Target, the HMA domain-containing protein from Pseudomonadota: MPTTTLVITGMQSDDCLRTVMNAIQDLPCIGYVDVSMTTGEATIEHTPMVSEGDIRAAIEGAGFPTK

Starting design, a 94-residue minibinder: SLLRRVRAAIRLLQDILAFINRNLPGNDDLRATARSLIAFLRRIDREASAPGISPAGRRKARRLFRTALRFMAKFIPALREATRDARTGHHHNN

Computed backbone of the complex, before any changes:
């Protein structure tokens, strides 16, 4: 499965992490998801039908900028 | 109803998955997509079927189903293209 790596900023609590995880997993065709509160680094496995743009839009729509 | 539509979408994708396994066995990306869409729809079914689901929970289930339909709409052309290429052996590219 393709893998997207990106950095999420503005996560300041465990509730923020939960919100981010929910936003990513509310997309179909997402597999493994790893997000670090310490670095903000996220690694997302997904099918080619999901783009990096789809993932960024989901996270940013939840209120968290991405780099 | 929402659940009836969700279950119909699952059945369609199960038929598509069987078609991929028989006719496009080397296409790991299409297979993974079909399986992932089925899993996502099964999650919607579980959440929408839960006793005591709130109005907000029902609205979310409908939103997730609309999202699933958008990705299924992208998936169908990809499936048609892969099927055409397999049947023609890429003759127009030769």
């Amino acid at each position: 499965m393709p893998t997207t790596t990106l950095v999420i900023t503005g996560m300041q609590s465990d509730d923020c992490l939960r919100t981010v995880m929910n936003a990513i997993q509310d997309l179909p065709c997402i597999g493994y998801v790893d997000v670090s509160m310490t670095t903000g680094e996220a690694t997302i496995e997904h099918t080619p039908m999901v783009s990096e743009g789809d993932i960024r839009a989901a996270i940013e729509g939840a209120g968290f900028p991405t780099k | 109803s929402l659940l009836r539509r969700v279950r119909a979408a699952i059945r369609l994708l199960q038929d598509i998955l069987a078609f991929i396994n028989r006719n496009l066995p080397g296409n790991d990306d299409l297979r993974a997509t079909a399986r992932s869409l089925i899993a996502f729809l099964r999650r919607i079914d579980r959440e929408a079927s839960a006793p005591g689901i709130s109005p907000a929970g029902r609205r979310k289930a409908r939103r997730l189903f609309r999202t699933a339909l958008r990705f299924m709409a992208k998936f169908i052309p990809a499936l048609r293209e892969a099927t055409r290429d397999a049947r023609t052996g890429h003759h127009h590219n030769n």

The site centered on two target loops, one carrying Leu27, Pro28 and Cys29, the other Pro48, Met49 and Val50. The target's Gln25, Asp26 and Asp54 flanked this largely nonpolar patch from neighboring helices. The binder met it with helix 2 (Asp29 to Arg43) and helix 3 (Lys60 to Phe75). Every structure and binding effect here, however plausible, was computed rather than measured.

The first design put glutamate in place of the binder's Asp29 and methionine in place of Leu64, and its interface was predicted to bind worse. Glu29 lay against the target's Pro48 as aspartate had, but Met64 mostly lost leucine's contact with the target's Asp26. That loss may have mattered more than a new salt bridge from the binder's Arg70 to the target's Asp54. The starting sequence remained the working design.

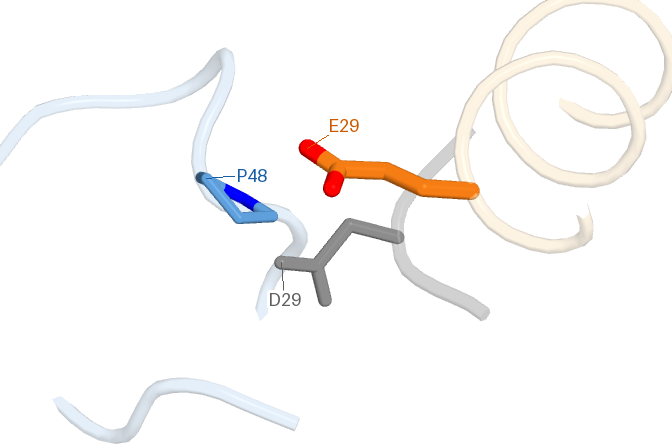
Glutamate in place of Asp29 beside the target's Pro48, with the old side chain gray, the new one orange and target residues blue. Here and below, any dashes link polar atoms that lie close in one sampled model; the discussion ignores those that don't recur across predictions.

With arginine in place of Lys74, on helix 3, the predicted verdict was improved binding. Arginine kept lysine's packing on the target's Met49 and its salt bridge to Asp54, and added a hydrogen bond to the Met49 backbone. Its broad guanidinium group probably helped by serving both partners at once. Arg74 entered the working design.

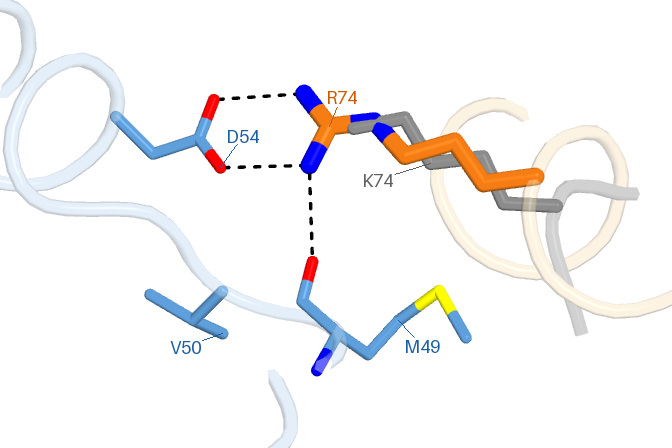
Arginine in place of Lys74, with the target's Met49, Val50 and Asp54.

Introducing tryptophan in place of Phe40, histidine in place of Arg43 and arginine in place of Phe71 sharply lowered predicted affinity. No reliable binding arrangement emerged. The two phenylalanines had covered the target's Leu27 and Pro28, while Arg43 had bonded to its Gln25 backbone and Asp26. Putting a charge on the nonpolar patch was one plausible cause among several. All three mutations were dropped.

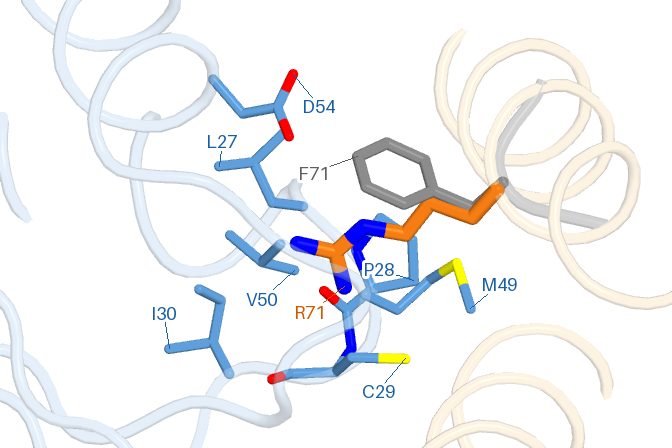
Arginine in place of Phe71, laid onto the earlier design's pose, with the target's Leu27 to Ile30, Met49, Val50 and Asp54.

After isoleucine in place of Thr33 and glutamine in place of Phe75, modelled binding was much weaker. Both positions still touched the target's Met49, and Ile33 also reached Thr47. The binder's Leu37 gained packing on Met49 as Arg74 lost it. A polar amide may have covered methionine less well than an aromatic ring, or isoleucine may have been too bulky. Neither was kept.

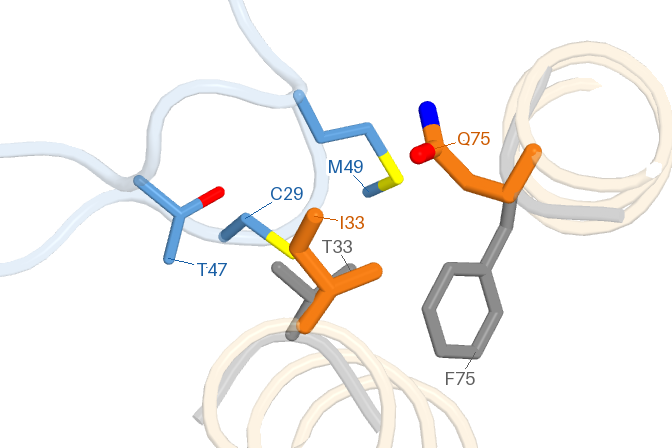
Isoleucine in place of Thr33 and glutamine in place of Phe75, with the target's Cys29, Thr47 and Met49.

Tyrosine in place of Phe71 came out about neutral in the prediction. The ring stayed on the target's Pro28, Met49 and Val50, lost Leu27, and hydrogen-bonded to Asp54 where phenylalanine had only rested against it. The gain and loss apparently canceled, and the working design kept Phe71.

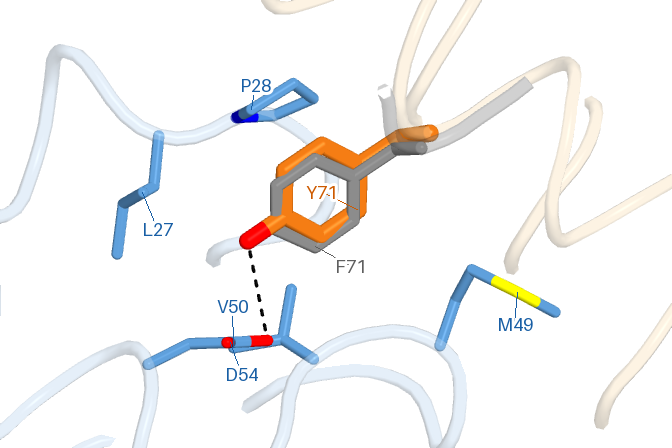
Tyrosine in place of Phe71, with the target's Leu27, Pro28, Met49, Val50 and Asp54.

For the design with leucine in place of Phe71 and lysine in place of Ala78, the interface was expected to bind worse. Leu71 held the target's Pro28, Met49 and Val50 but fell short of Leu27 and Asp54. Lys78 lay on Met49, which alanine had only grazed. This suggested that extra contact at the edge could not replace a central ring, and both mutations were set aside.

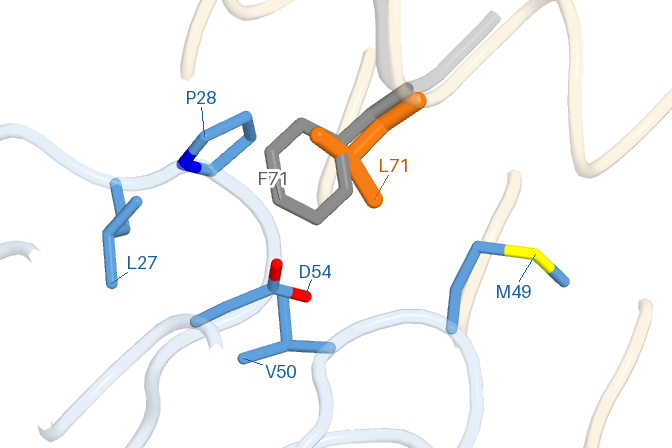
Leucine in place of Phe71, with the target's Leu27, Pro28, Met49, Val50 and Asp54.

With tyrosine in place of Arg74, the computed verdict was greatly worsened binding. The salt bridge to the target's Asp54 and the hydrogen bond to its Met49 backbone vanished, and the ring scarcely met Met49. The position seemed to need a long, positively charged side chain, so Arg74 stayed.

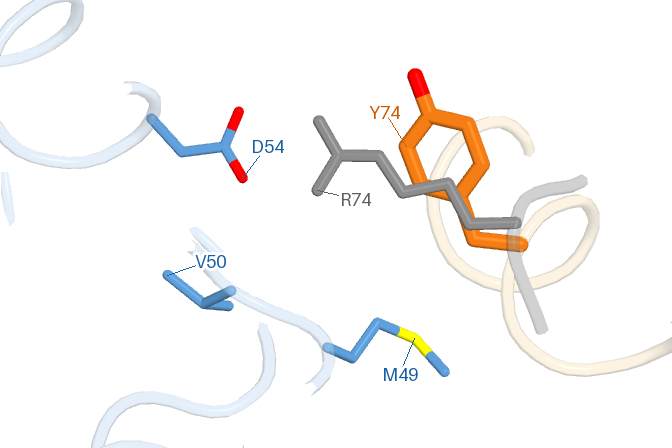
Tyrosine in place of Arg74, with the target's Met49, Val50 and Asp54.

Introducing arginine in place of Ala32, serine in place of Thr33 and valine in place of Ala68 raised predicted affinity. On helix 2, Arg32 reached the target's Met1, and Ser33 traded packing on Met49 for a hydrogen bond to Thr47. On helix 3, Val68 met the target's Pro28, where alanine had made no lasting contact. These gains apparently outweighed the packing that the binder's Leu37 lost on Pro28 and Arg74 lost on Met49. All three joined the working design, their separate shares unknown.

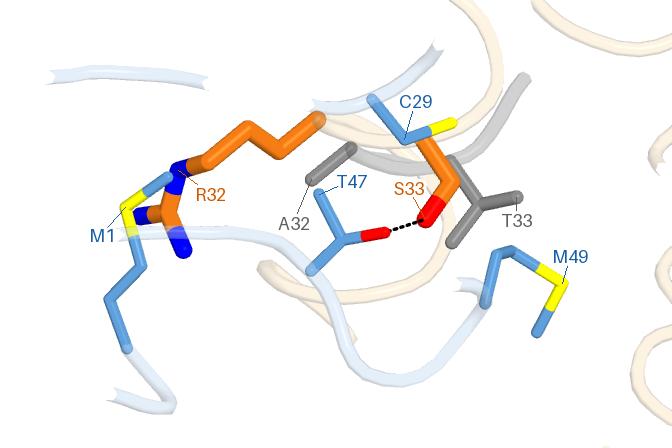
Serine in place of Thr33 and arginine in place of Ala32, with the target's Met1, Cys29, Thr47 and Met49.

After isoleucine in place of Val68, tryptophan in place of Phe71 and asparagine in place of Arg74, predicted binding was far weaker. The complex could not be modelled with confidence. Larger side chains may have crowded the target's Pro28, and short, neutral asparagine could not reproduce arginine's salt bridge to its Asp54. The working design stood.

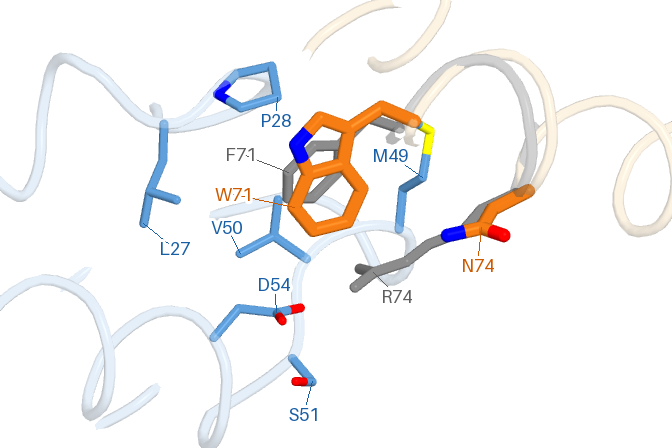
Tryptophan in place of Phe71 and asparagine in place of Arg74, with the target's Leu27, Pro28, Met49 to Ser51 and Asp54.

Leucine in place of Ser33, together with tyrosine in place of Phe71, gave a large predicted loss. Leu33 pressed on the target's Thr47 and Met49 without serine's hydrogen bond, and the binder's Asp29 came off the target's Pro48, although Arg74 regained its packing on Met49. Tyr71 again exchanged the target's Leu27 for a bond to Asp54. Since tyrosine alone had been about neutral earlier, leucine was the likelier cause. Both were discarded.

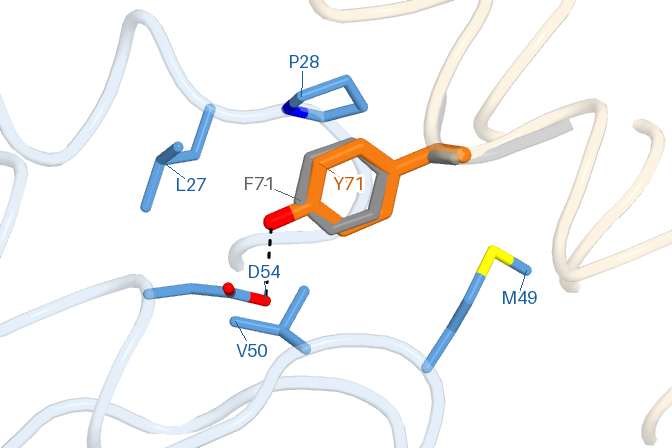
Tyrosine in place of Phe71, with the target's Leu27, Pro28, Met49, Val50 and Asp54.

For the design with phenylalanine in place of Thr67, the modelled interface bound worse. The ring added the target's Leu27 to threonine's contact with Pro28. However, the binder's Val68 lost Pro28, and Phe71 left the target's Leu27 and Met49 while picking up Cys29. The new ring seemed to displace its helix 3 neighbors, and Thr67 was retained.

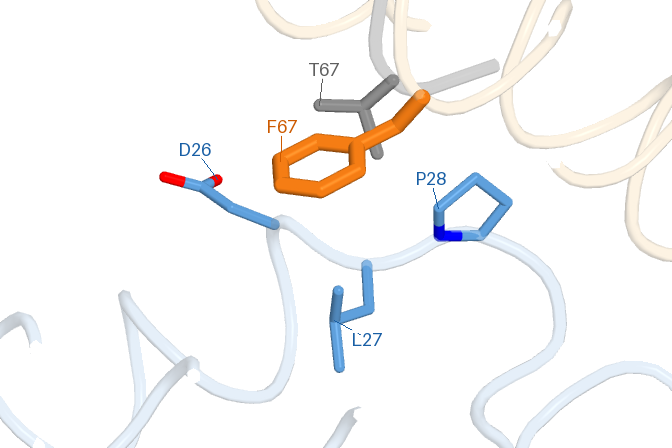
Phenylalanine in place of Thr67, with the target's Asp26, Leu27 and Pro28.

With methionine in place of Leu37 and isoleucine in place of Arg80, the predicted verdict was improved binding. Met37 sat on the target's Cys29 as leucine had, and position 80 made no consistent contact before or after. The binder's Phe71 stopped touching the target's Asp54. The contacts did not explain the gain, but both mutations passed into the working design.

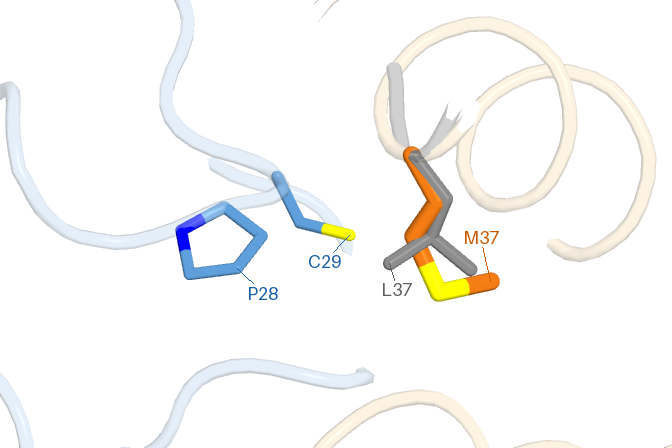
Methionine in place of Leu37, with the target's Pro28 and Cys29.

Introducing leucine in place of Ser33, tyrosine in place of Ser36 and threonine in place of Arg43 greatly lowered expected affinity. Tyr36 spread over the target's Met1, Cys29, Ile30, Gly31 and Thr47, and Leu33 reached Met49. Yet the serines' hydrogen bonds to the target's Thr47 and Cys29 backbone disappeared, as did arginine's bonds to Gln25 and Asp26. The binder's Asp29 again left the target's Pro48. Broader packing apparently could not replace these polar anchors, and none of the mutations was kept.

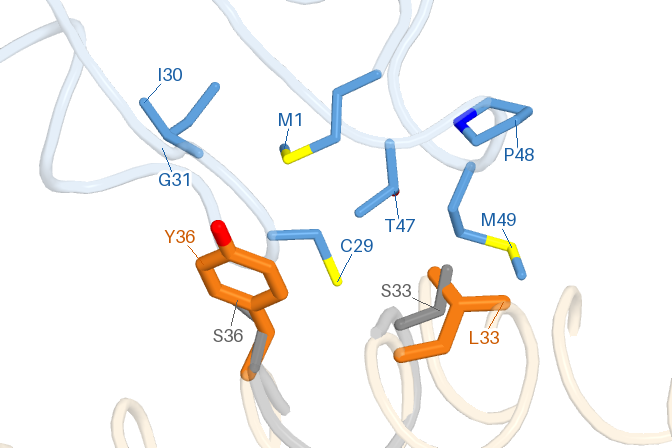
Tyrosine in place of Ser36 and leucine in place of Ser33, with the target's Met1, Cys29 to Gly31 and Thr47 to Met49.

After arginine in place of Lys60 and glutamate in place of Arg74, computed binding was much weaker. Arg60 preserved the salt bridge to the target's Asp26. Glu74 lost the bonds to the target's Met49 backbone and Asp54, and would be expected to repel that aspartate. The charge reversal was the probable cause, and the working design was unchanged.

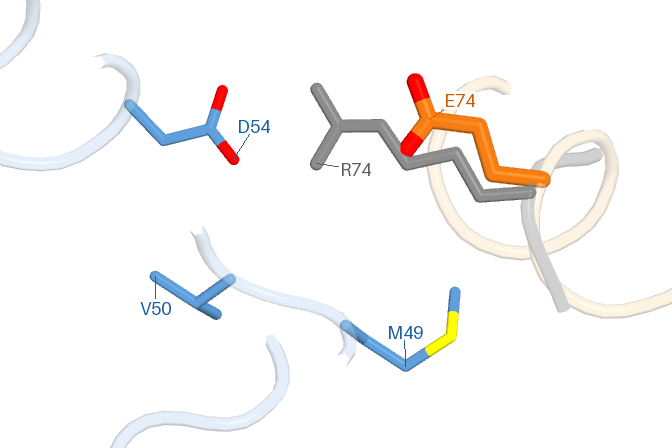
Glutamate in place of Arg74, with the target's Met49, Val50 and Asp54.

Threonine in place of Ser33, a return to the starting residue, registered as a predicted loss. It kept the hydrogen bond and packing with the target's Thr47, and both it and the binder's Arg74 gained contact with Met49. No lost contact accounted for the result, though the extra methyl group may have fitted poorly. Ser33 stayed.

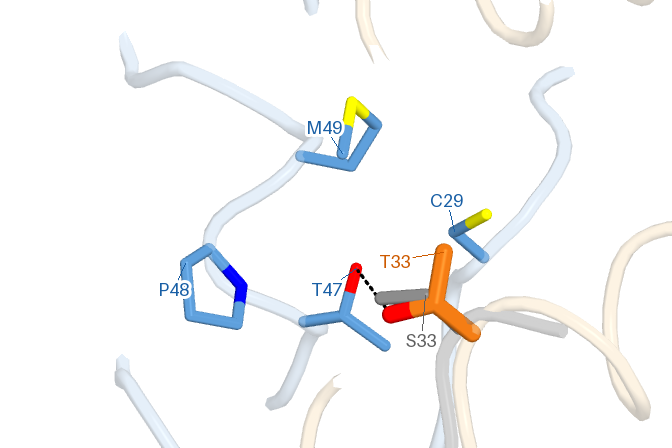
Threonine in place of Ser33, with the target's Cys29, Thr47, Pro48 and Met49.

For the design with methionine in place of Arg32, methionine in place of Leu64 and tyrosine in place of Phe75, the interface was predicted to bind worse. Arg32 had by then only brushed the target's Met1 and Thr47, and Met32 brushed just Thr47. Tyr75 kept the contact with the target's Met49. Met64 once more drew away from the target's Asp26, which made it a suspect without isolating it. The set was dropped.

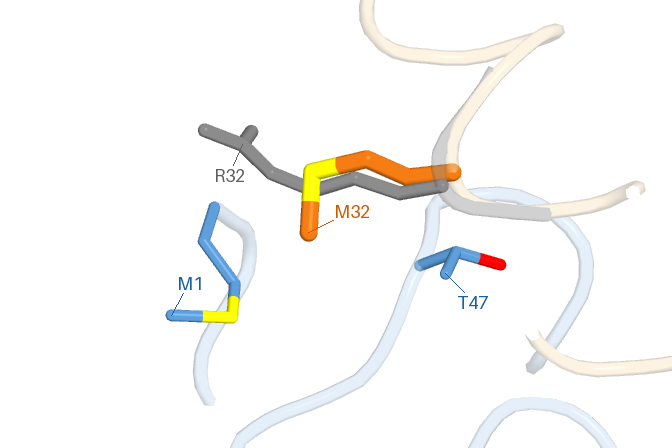
Methionine in place of Arg32, with the target's Met1 and Thr47.

With arginine in place of Leu64, the modelled verdict was greatly worsened binding. Arg64 lay against the target's Asp26 and formed a salt bridge with it, but the binder's Arg43 and Lys60 lost theirs. Another positive charge probably competed for an aspartate that was already well served. Leu64 remained.

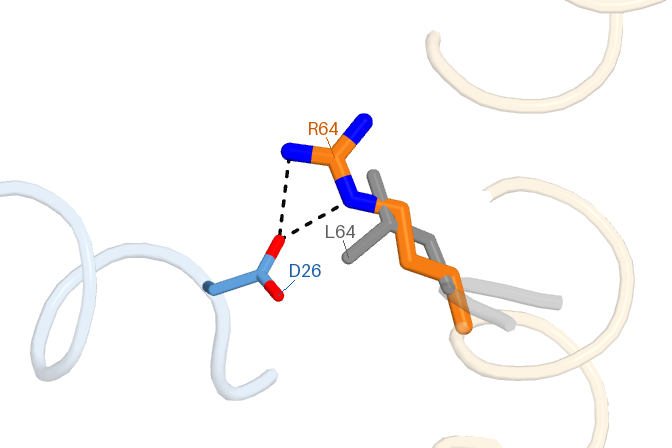
Arginine in place of Leu64, with the target's Asp26.

Introducing alanine in place of Ser33 and tyrosine in place of Phe71 lowered predicted affinity. Ala33 still touched the target's Thr47 but could not hydrogen-bond to it, and Tyr71 again swapped Leu27 for a bond to Asp54. Given tyrosine's earlier neutrality, the missing serine hydroxyl was the likelier cause. Neither mutation was adopted.

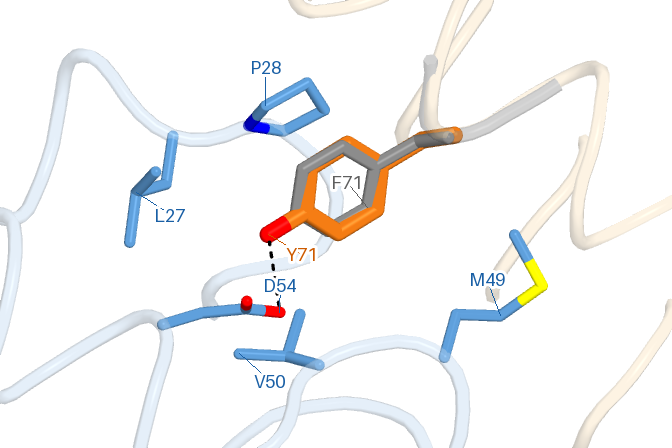
Tyrosine in place of Phe71, with the target's Leu27, Pro28, Met49, Val50 and Asp54.

The best design overall carried Arg32, Ser33, Met37, Val68, Arg74 and Ile80. Its interface was modelled with confidence, and it was predicted to bind far better than the start.

Final design: SLLRRVRAAIRLLQDILAFINRNLPGNDDLRRSARSMIAFLRRIDREASAPGISPAGRRKARRLFRTVLRFMARFIPALIEATRDARTGHHHNN

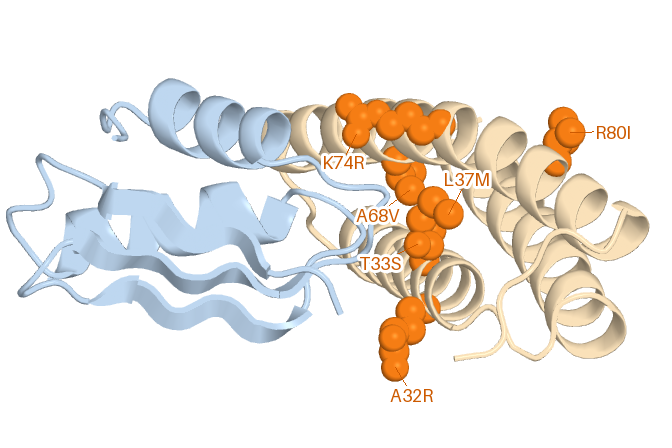
The whole final complex, with the target pale blue, the binder pale orange and side chains that differ from the start as orange spheres.

The predictions favored a closely fitted nonpolar center. The binder's Phe40 and Phe71 covered the target's Leu27 and Pro28, with Phe71 also spanning Met49 and Val50; tyrosine was the only replacement there that held level. Around these rings, the binder's compact Thr67 and Val68 met the target's Pro28, Met37 met Cys29, and Phe75 met Met49.

At the rim, the predictions favored specific polar partners. Binder position 74 did best with arginine, linking the target's Met49 backbone and Asp54. Position 33 did best with serine, small and able to bond to the target's Thr47, while the binder's Ser36 bonded to the Cys29 backbone. The target's Asp26 was served by the binder's Arg43, Lys60 and Arg63, with uncharged Leu64 alongside.

The changes to avoid, on these predictions, were extra bulk at binder positions 33 and 67, loss of the positive charge at 74, and another positive charge at 64. Added contacts tended not to pay when they cost existing ones.